# Side-chain changes in a nanobody against a galectin-2-like protein

The target is galectin-2-like isoform X1 from Protopterus annectens.

Target sequence: MTLLLLLDKFEIVNIDIKPGTSLTFKGVPGSENRFAINLGKDSNNLALHFNPRFDENVVVCNSLHGGSWQSEQRERRMNFARSAVAKFSVHFRGDAFVVKMPDGSQIVFPNRHGYNSINYIAVRGGFKLTSFKFE

Starting nanobody (numbered sequentially, like the target): QVQLVESGGGLVQAGGSLRLSCAASGSIGRIVFMGWYRQAPGKQRELVATITSGGNTYYADSVKGRFTISRDNAKNTVYLQMNSLKPEDTAVYYCRHLVSRDGDYYPYWGQGTQVTVSS

The predicted pose of the binder on its target:
Amino acid sequence: MTLLLLLDKFEIVNIDIKPGTSLTFKGVPGSENRFAINLGKDSNNLALHFNPRFDENVVVCNSLHGGSWQSEQRERRMNFARSAVAKFSVHFRGDAFVVKMPDGSQIVFPNRHGYNSINYIAVRGGFKLTSFKFE
Amino acid sequence: QVQLVESGGGLVQAGGSLRLSCAASGSIGRIVFMGWYRQAPGKQRELVATITSGGNTYYADSVKGRFTISRDNAKNTVYLQMNSLKPEDTAVYYCRHLVSRDGDYYPYWGQGTQVTVSS
């Protein structure tokens, strides 16, 4: 039986991701200006919002606490191309997240909330996810 | 190896100010972010402020508007300006650096400096 993936609605709840875990995403950015990878406790409490923006030519990282966005970390580079297969990973180190981009470059984002586990994962916006793996 | 040395702690009356410094020495790779943490007696260590190599800052809600983190790249030093101090700011303050070297990341901690705010 072949299950078709819903490309704009990937969400995992009630998972228990510990420090030392790597999350690998493979897929294709579509025609939309932005997409995001959200990691946290739930949709209102994110340790990492990883948000490439084609319209600004920047990667934005932020955190979300009680539904309120915090301070942005902006990386003035775009390591993704529309309609090109992209493979990238997020490494949860405990004190930080390391995002390894398709070109081999990395972004480091502090674990601002001190979460000891990630229990919520979502892909949002214009990223057509074809593979997800954690190990 | 990187060694971190904090200074500037002490005893201060409520409403006063202190400036903490953290100087890094040794085989300093690329510093990715620097931060200040604190631990009050009987409590868990908490993040106070961070600054990334690109200048992005973050503050805990309890200190926002009163504390300012800054850095001097030439001296490999991070500062925490603490204004309008309150008794609840009493803690040991720890400096932390995350350093990138050869595609890997290395955390370093200072030994801590005591800040005591009297009423």

All structures here are models, and all effects on binding are predicted from them, not measured.

## V32Q+N56S

V32Q+N56S is predicted to bind more strongly than the starting design and is carried forward. In CDR1, glutamine rests against target V108 as valine did; in CDR2, the smaller serine keeps asparagine's contact with target Q73. These unchanged contacts do not explain the gain.

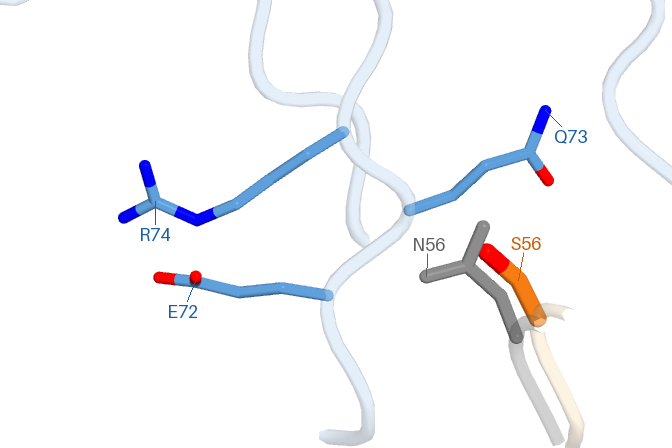
N56S beside target E72, Q73 and R74, with the old side chain gray, the new one orange and target residues blue. Dashes in these pictures mark polar contacts in a single prediction; the text counts only contacts that most of the models share.

## Y105N+P107T

If tested, Y105N+P107T should come out far behind the best design so far. In CDR3, Y105 lies against target R93, V98, Q106 and V108 and hydrogen-bonds to Q106, while P107 only grazes R93 and D95. The variant cannot be placed reliably, perhaps because asparagine covers the target's valines poorly.

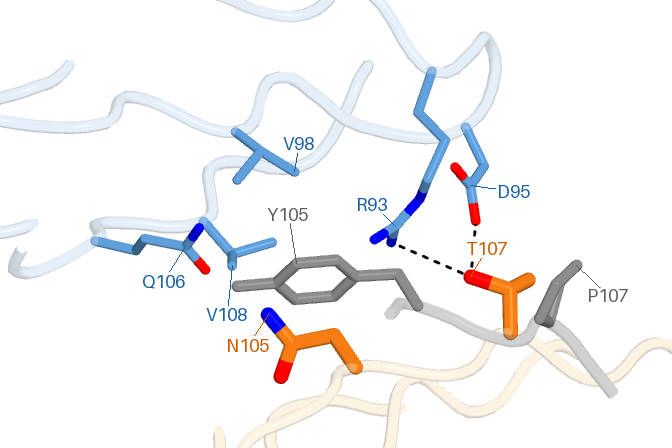
Y105N+P107T with target R93, D95, V98, Q106 and V108.

## F33I+Y105E

For F33I+Y105E, the prediction is a large setback, with no dependable binding mode. Isoleucine removes the CDR1 ring that covers target V108 and P110, and glutamate brings charge to a partly nonpolar patch. Either could be responsible.

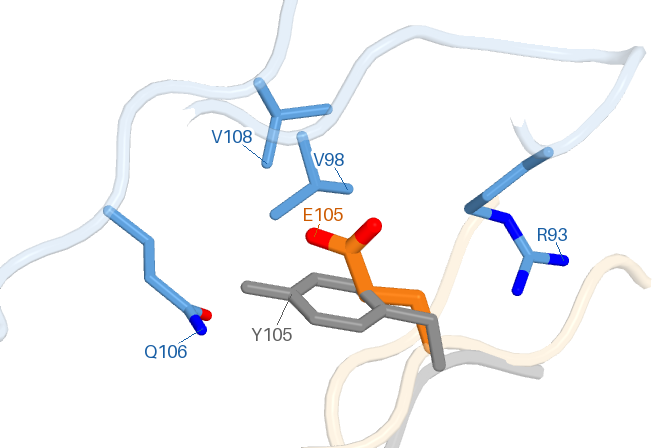
Y105E overlaid on the earlier pose, near target R93, V98, Q106 and V108.

## L98Y+Y105V

Relative to the best design so far, L98Y+Y105V is predicted to favor complex formation strongly, and both changes are kept. In CDR3, L98 only skims the target, whereas tyrosine hydrogen-bonds to D95 and lies against A96 and V108. V105 retains contact with target Q106 and V108 but gives up the old tyrosine's hydrogen bond and wider reach.

Binder T52 now meets target Q73, and S56 and G103 form hydrogen bonds to the R74 backbone and Q106, respectively, although binder R96 loses its packing against D95. The ring may be better placed at position 98, but the changes' contributions cannot be separated.

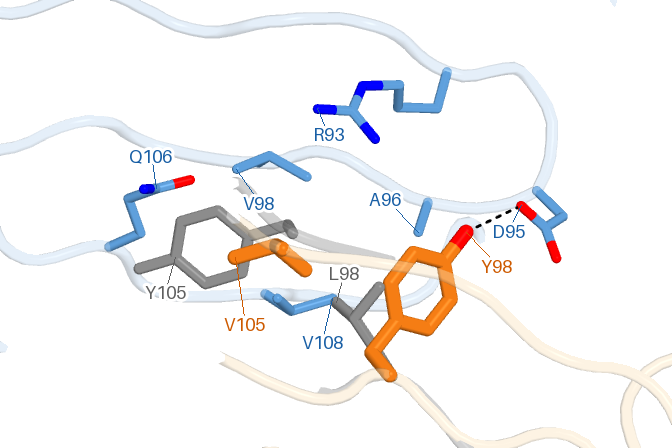
L98Y+Y105V, with the old binder overlaid on the new pose, near target R93, D95, A96, V98, Q106 and V108.

## F33N+Y98T

Modelled binding is far weaker for F33N+Y98T than for the best design so far, and its placement is uncertain. Small polar residues replace two rings that touch target V108, probably leaving that nonpolar surface poorly covered.

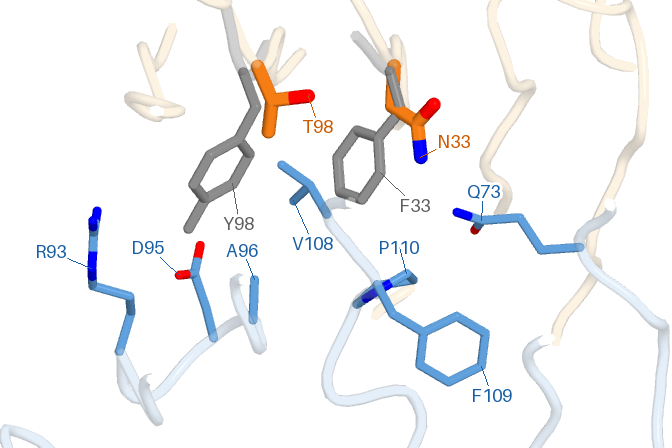
F33N+Y98T overlaid on the earlier pose, near target D95, A96, V108 and P110.

## Y58F+D104E

Y58F+D104E is expected to trail the best design so far. In CDR2, phenylalanine preserves tyrosine's contacts with target Q70 and R112, and CDR3 residue 104 still only brushes Q106. Contacts are even gained elsewhere, so the decline is unexplained; the missing hydroxyl and the longer acid are both candidates.

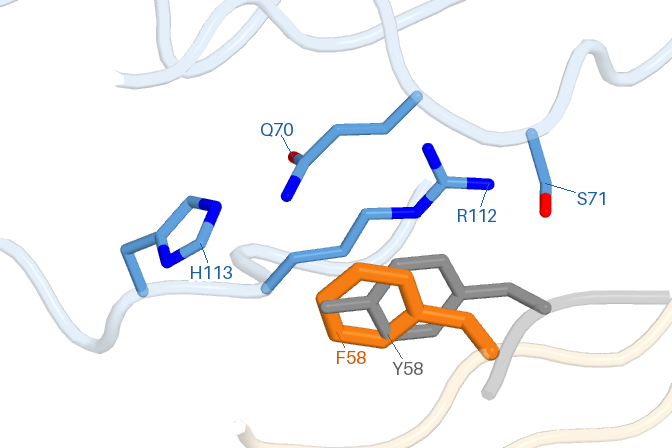
Y58F beside target Q70, S71, R112 and H113.

## Y58L

Y58L amounts to a large predicted setback and yields no trustworthy pose. A flat aromatic ring can stack against arginine and glutamine side chains, and branched leucine presumably cannot do the same for target R112 and Q70.

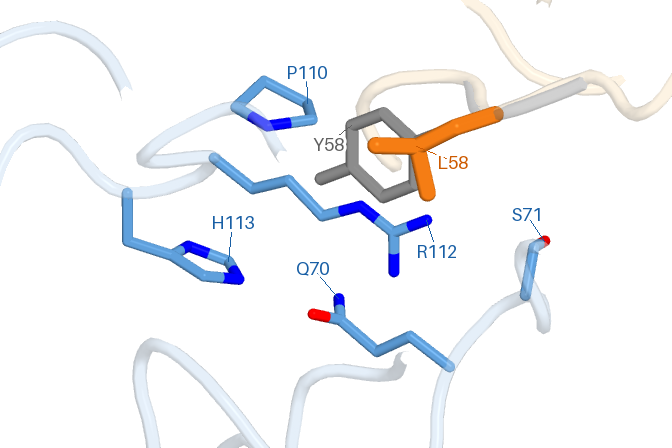
Y58L overlaid on the earlier pose, near target Q70, S71 and R112.

## Y58F+Y98V

In the models, Y58F+Y98V strongly disfavors complex formation relative to the best design so far. F58 keeps its contacts, but valine at binder position 98 hardly reaches target V108 and loses D95 and A96. Nearby contacts shift, and binder S56 loses its hydrogen bond. Shortening residue 98 is the likelier main cause, since the other Y58F variant suffers less.

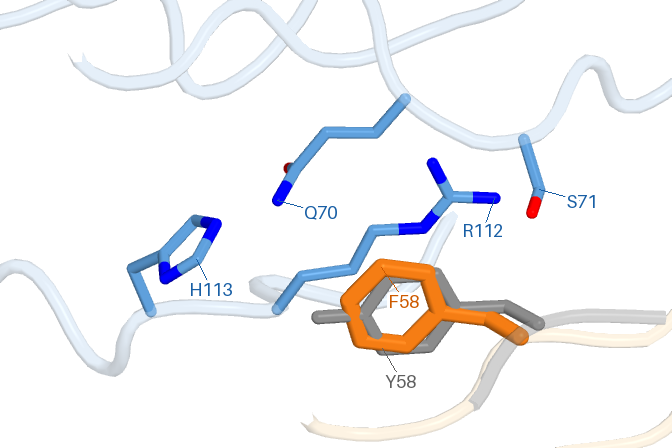
Y58F with target Q70, S71, R112 and H113.

## Y98S

Y98S is computed to bind far more weakly than the best design so far, with no well-defined pose. This lone change supports the importance of binder Y98. Serine also has a hydroxyl, but is probably too short to reach target D95 or cover A96 and V108.

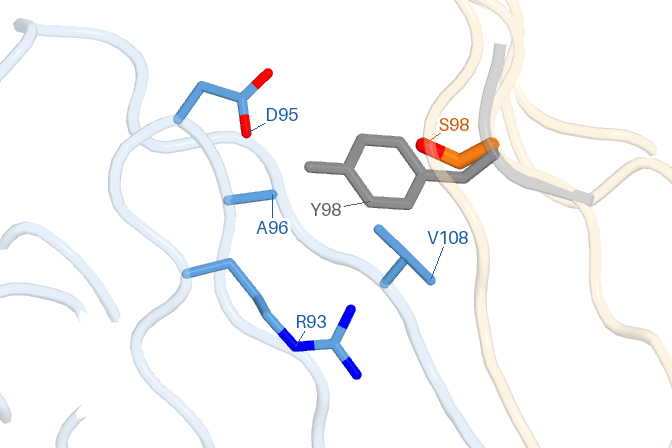
Y98S overlaid on the earlier pose, near target R93, D95, A96 and V108.

## T57N+Y58E

If tested, T57N+Y58E should fall well behind the best design so far. Where binder T57 only grazes target S71, N57 bonds to it through the backbone. E58 also hydrogen-bonds to S71 and still touches Q70 and R112. However, the bonds from binder S56 to R74 and G103 to Q106 disappear. The new polar contacts apparently cannot offset these losses and that of the ring.

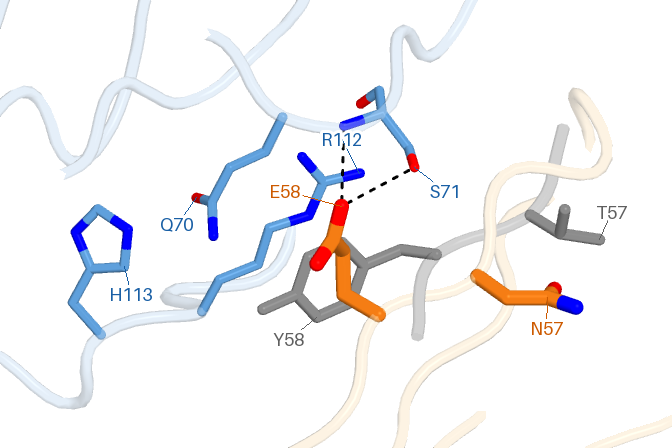
T57N+Y58E beside target Q70, S71, R112 and H113.

## Q32I

Q32I is a predicted improvement and joins the best design so far. By this stage, binder Q32 hydrogen-bonds to the backbone of target Q106; isoleucine trades that bond for contact with V108. Binder Y98 also gains target R93, and V105 gains target V98. A compact hydrophobic side chain seems to suit this strand surface better than a flexible amide.

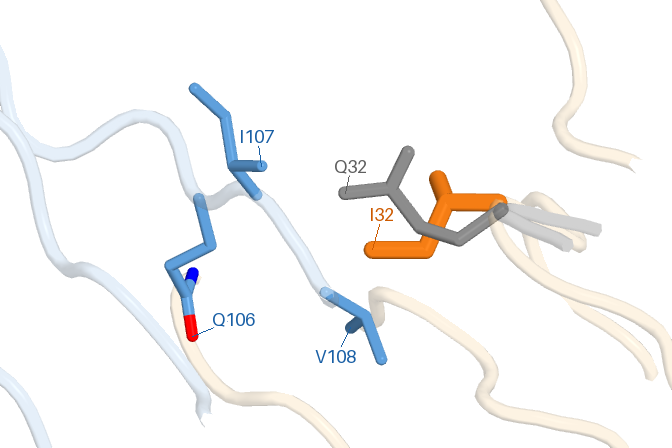
Q32I beside target Q106, I107 and V108.

## Y58P

Compared with the best design so far, Y58P appears to disfavor the modelled complex strongly. Residue 58 leaves target R112 for Q73, and binder L47, T50 and Y98 lose packing against R112, P110 and D95, respectively. New hydrogen bonds to target S71 do not compensate. Proline removes the ring and may also distort the backbone.

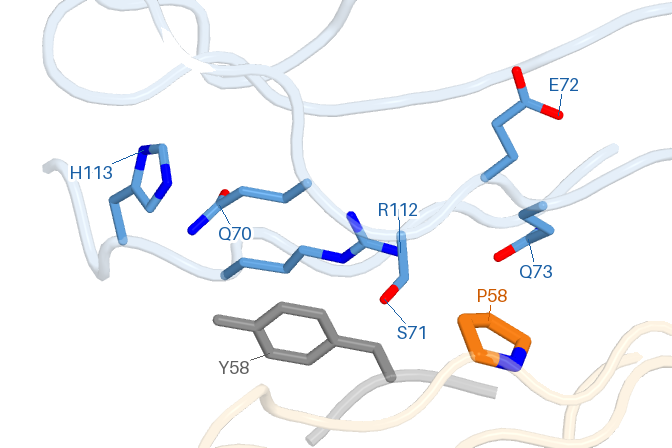
Y58P with target S71, Q73 and R112.

## I32R+T52I

Predicted binding for I32R+T52I is much weaker than for the best design so far. I52 touches target Q73 as threonine did, but R32 abandons V108 and approaches target R77. The CDR3 contacts gained with Q32I also vanish. Charge repulsion and lost packing are plausible causes, though T52I may contribute.

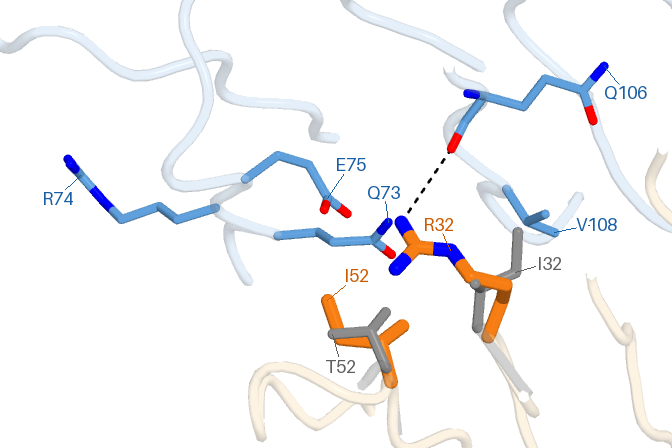
I32R+T52I near target Q73, R74, E75, Q106 and V108.

## Y58M

Y58M is expected to finish far behind the best design so far. Methionine still touches target R112, so the contacts alone do not account for the drop. A flexible chain may be a poor substitute for a rigid aromatic face.

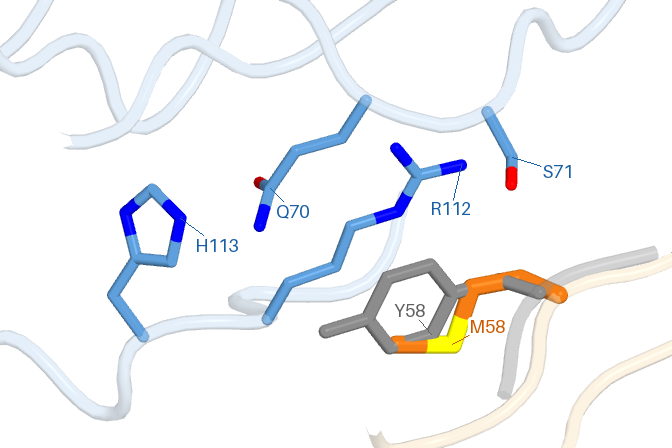
Y58M beside target Q70, S71, R112 and H113.

## S56T

The computed verdict on S56T is a setback. Threonine keeps the contact with target Q73 but loses serine's hydrogen bond to the R74 backbone, perhaps because its methyl group turns the hydroxyl away. Binder L47 also loses target P110, while Y37 gains D95.

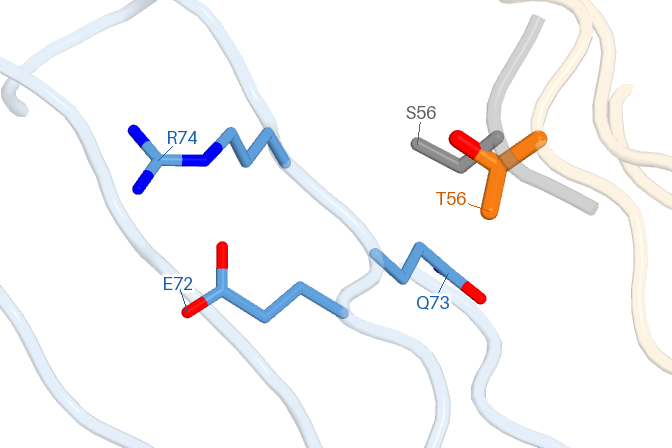
S56T beside target E72, Q73 and R74.

## D104N

Relative to the best design so far, D104N is predicted to leave complex formation essentially unaffected, and it is not kept. Both residues only brush target Q106, suggesting that this charge matters little. Binder Y98 loses its packing against target D95 without evident cost.

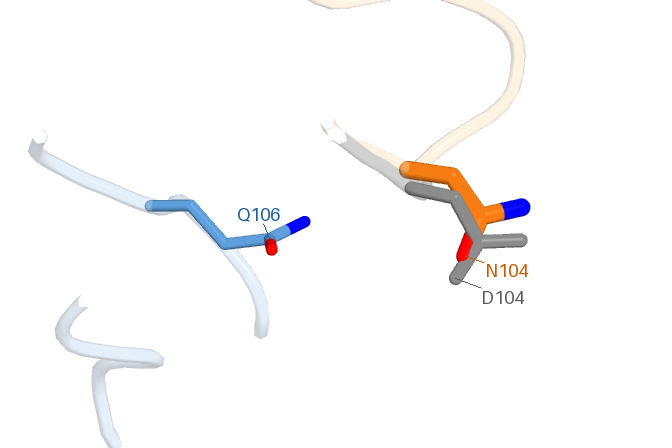
D104N near target Q106.

## I32W

I32W is predicted to bind far more weakly than the best design so far. Tryptophan spreads beyond target V108 to E75, Q106 and I107, and binder R30 gains a salt bridge with E75. Yet binder S56 loses Q73 and R74, bonding instead to the E72 backbone, and L47 loses P110. The bulky ring may push the nanobody out of register.

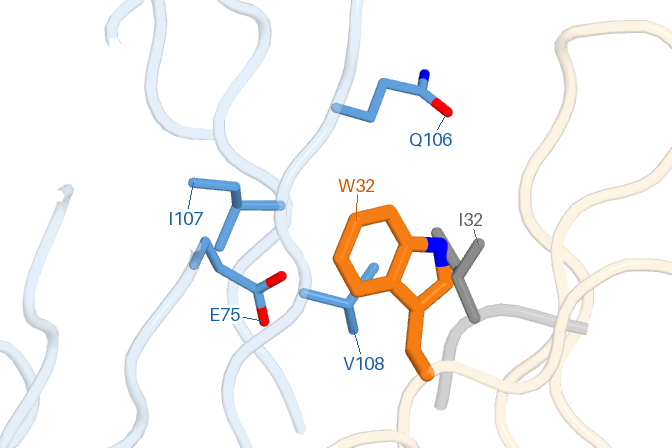
I32W with target E75, Q106, I107 and V108.

## The final design and what the target favors

The best design overall carries V32I+N56S+L98Y+Y105V. It has a confidently modelled interface and is predicted to bind far better than the start.

Final sequence: QVQLVESGGGLVQAGGSLRLSCAASGSIGRIIFMGWYRQAPGKQRELVATITSGGSTYYADSVKGRFTISRDNAKNTVYLQMNSLKPEDTAVYYCRHYVSRDGDVYPYWGQGTQVTVSS

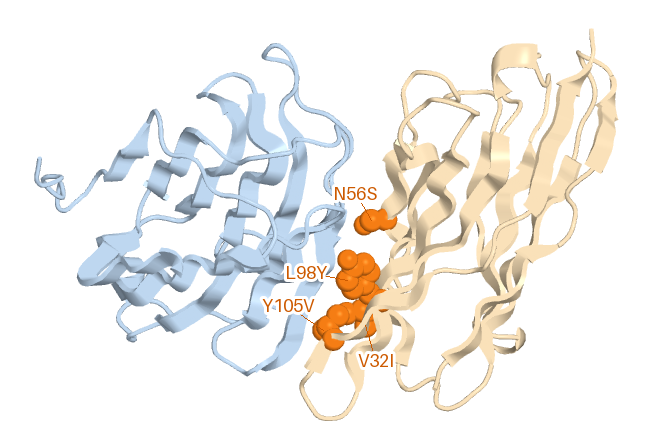
The final complex, with the target pale blue, the binder pale orange and side chains that differ from the start as orange spheres.

The predictions favor close-fitting nonpolar cover for the target's strands. Binder Y98 spans target R93, D95, A96, V98 and V108 and hydrogen-bonds to R93 and D95, while binder R96 forms a salt bridge with D95. Binder I32 and F33 cover V108, and V105 meets target V98 and Q106. F33 also shares target P110 with L47 and T50, although its own importance is inferred only from paired changes.

In CDR2, the models prefer tyrosine at 58, against target R112, over every replacement tried. At 56 they prefer serine, whose small side chain reaches the target's R74 backbone. Position 104 accepts either aspartate or asparagine.

The predictions argue against small residues at 98, nonaromatic residues at 58 and tryptophan at 32. Less certainly, they disfavor arginine at 32 and asparagine or glutamate at 105. Added contacts are no guarantee of predicted gain, particularly when they displace existing ones.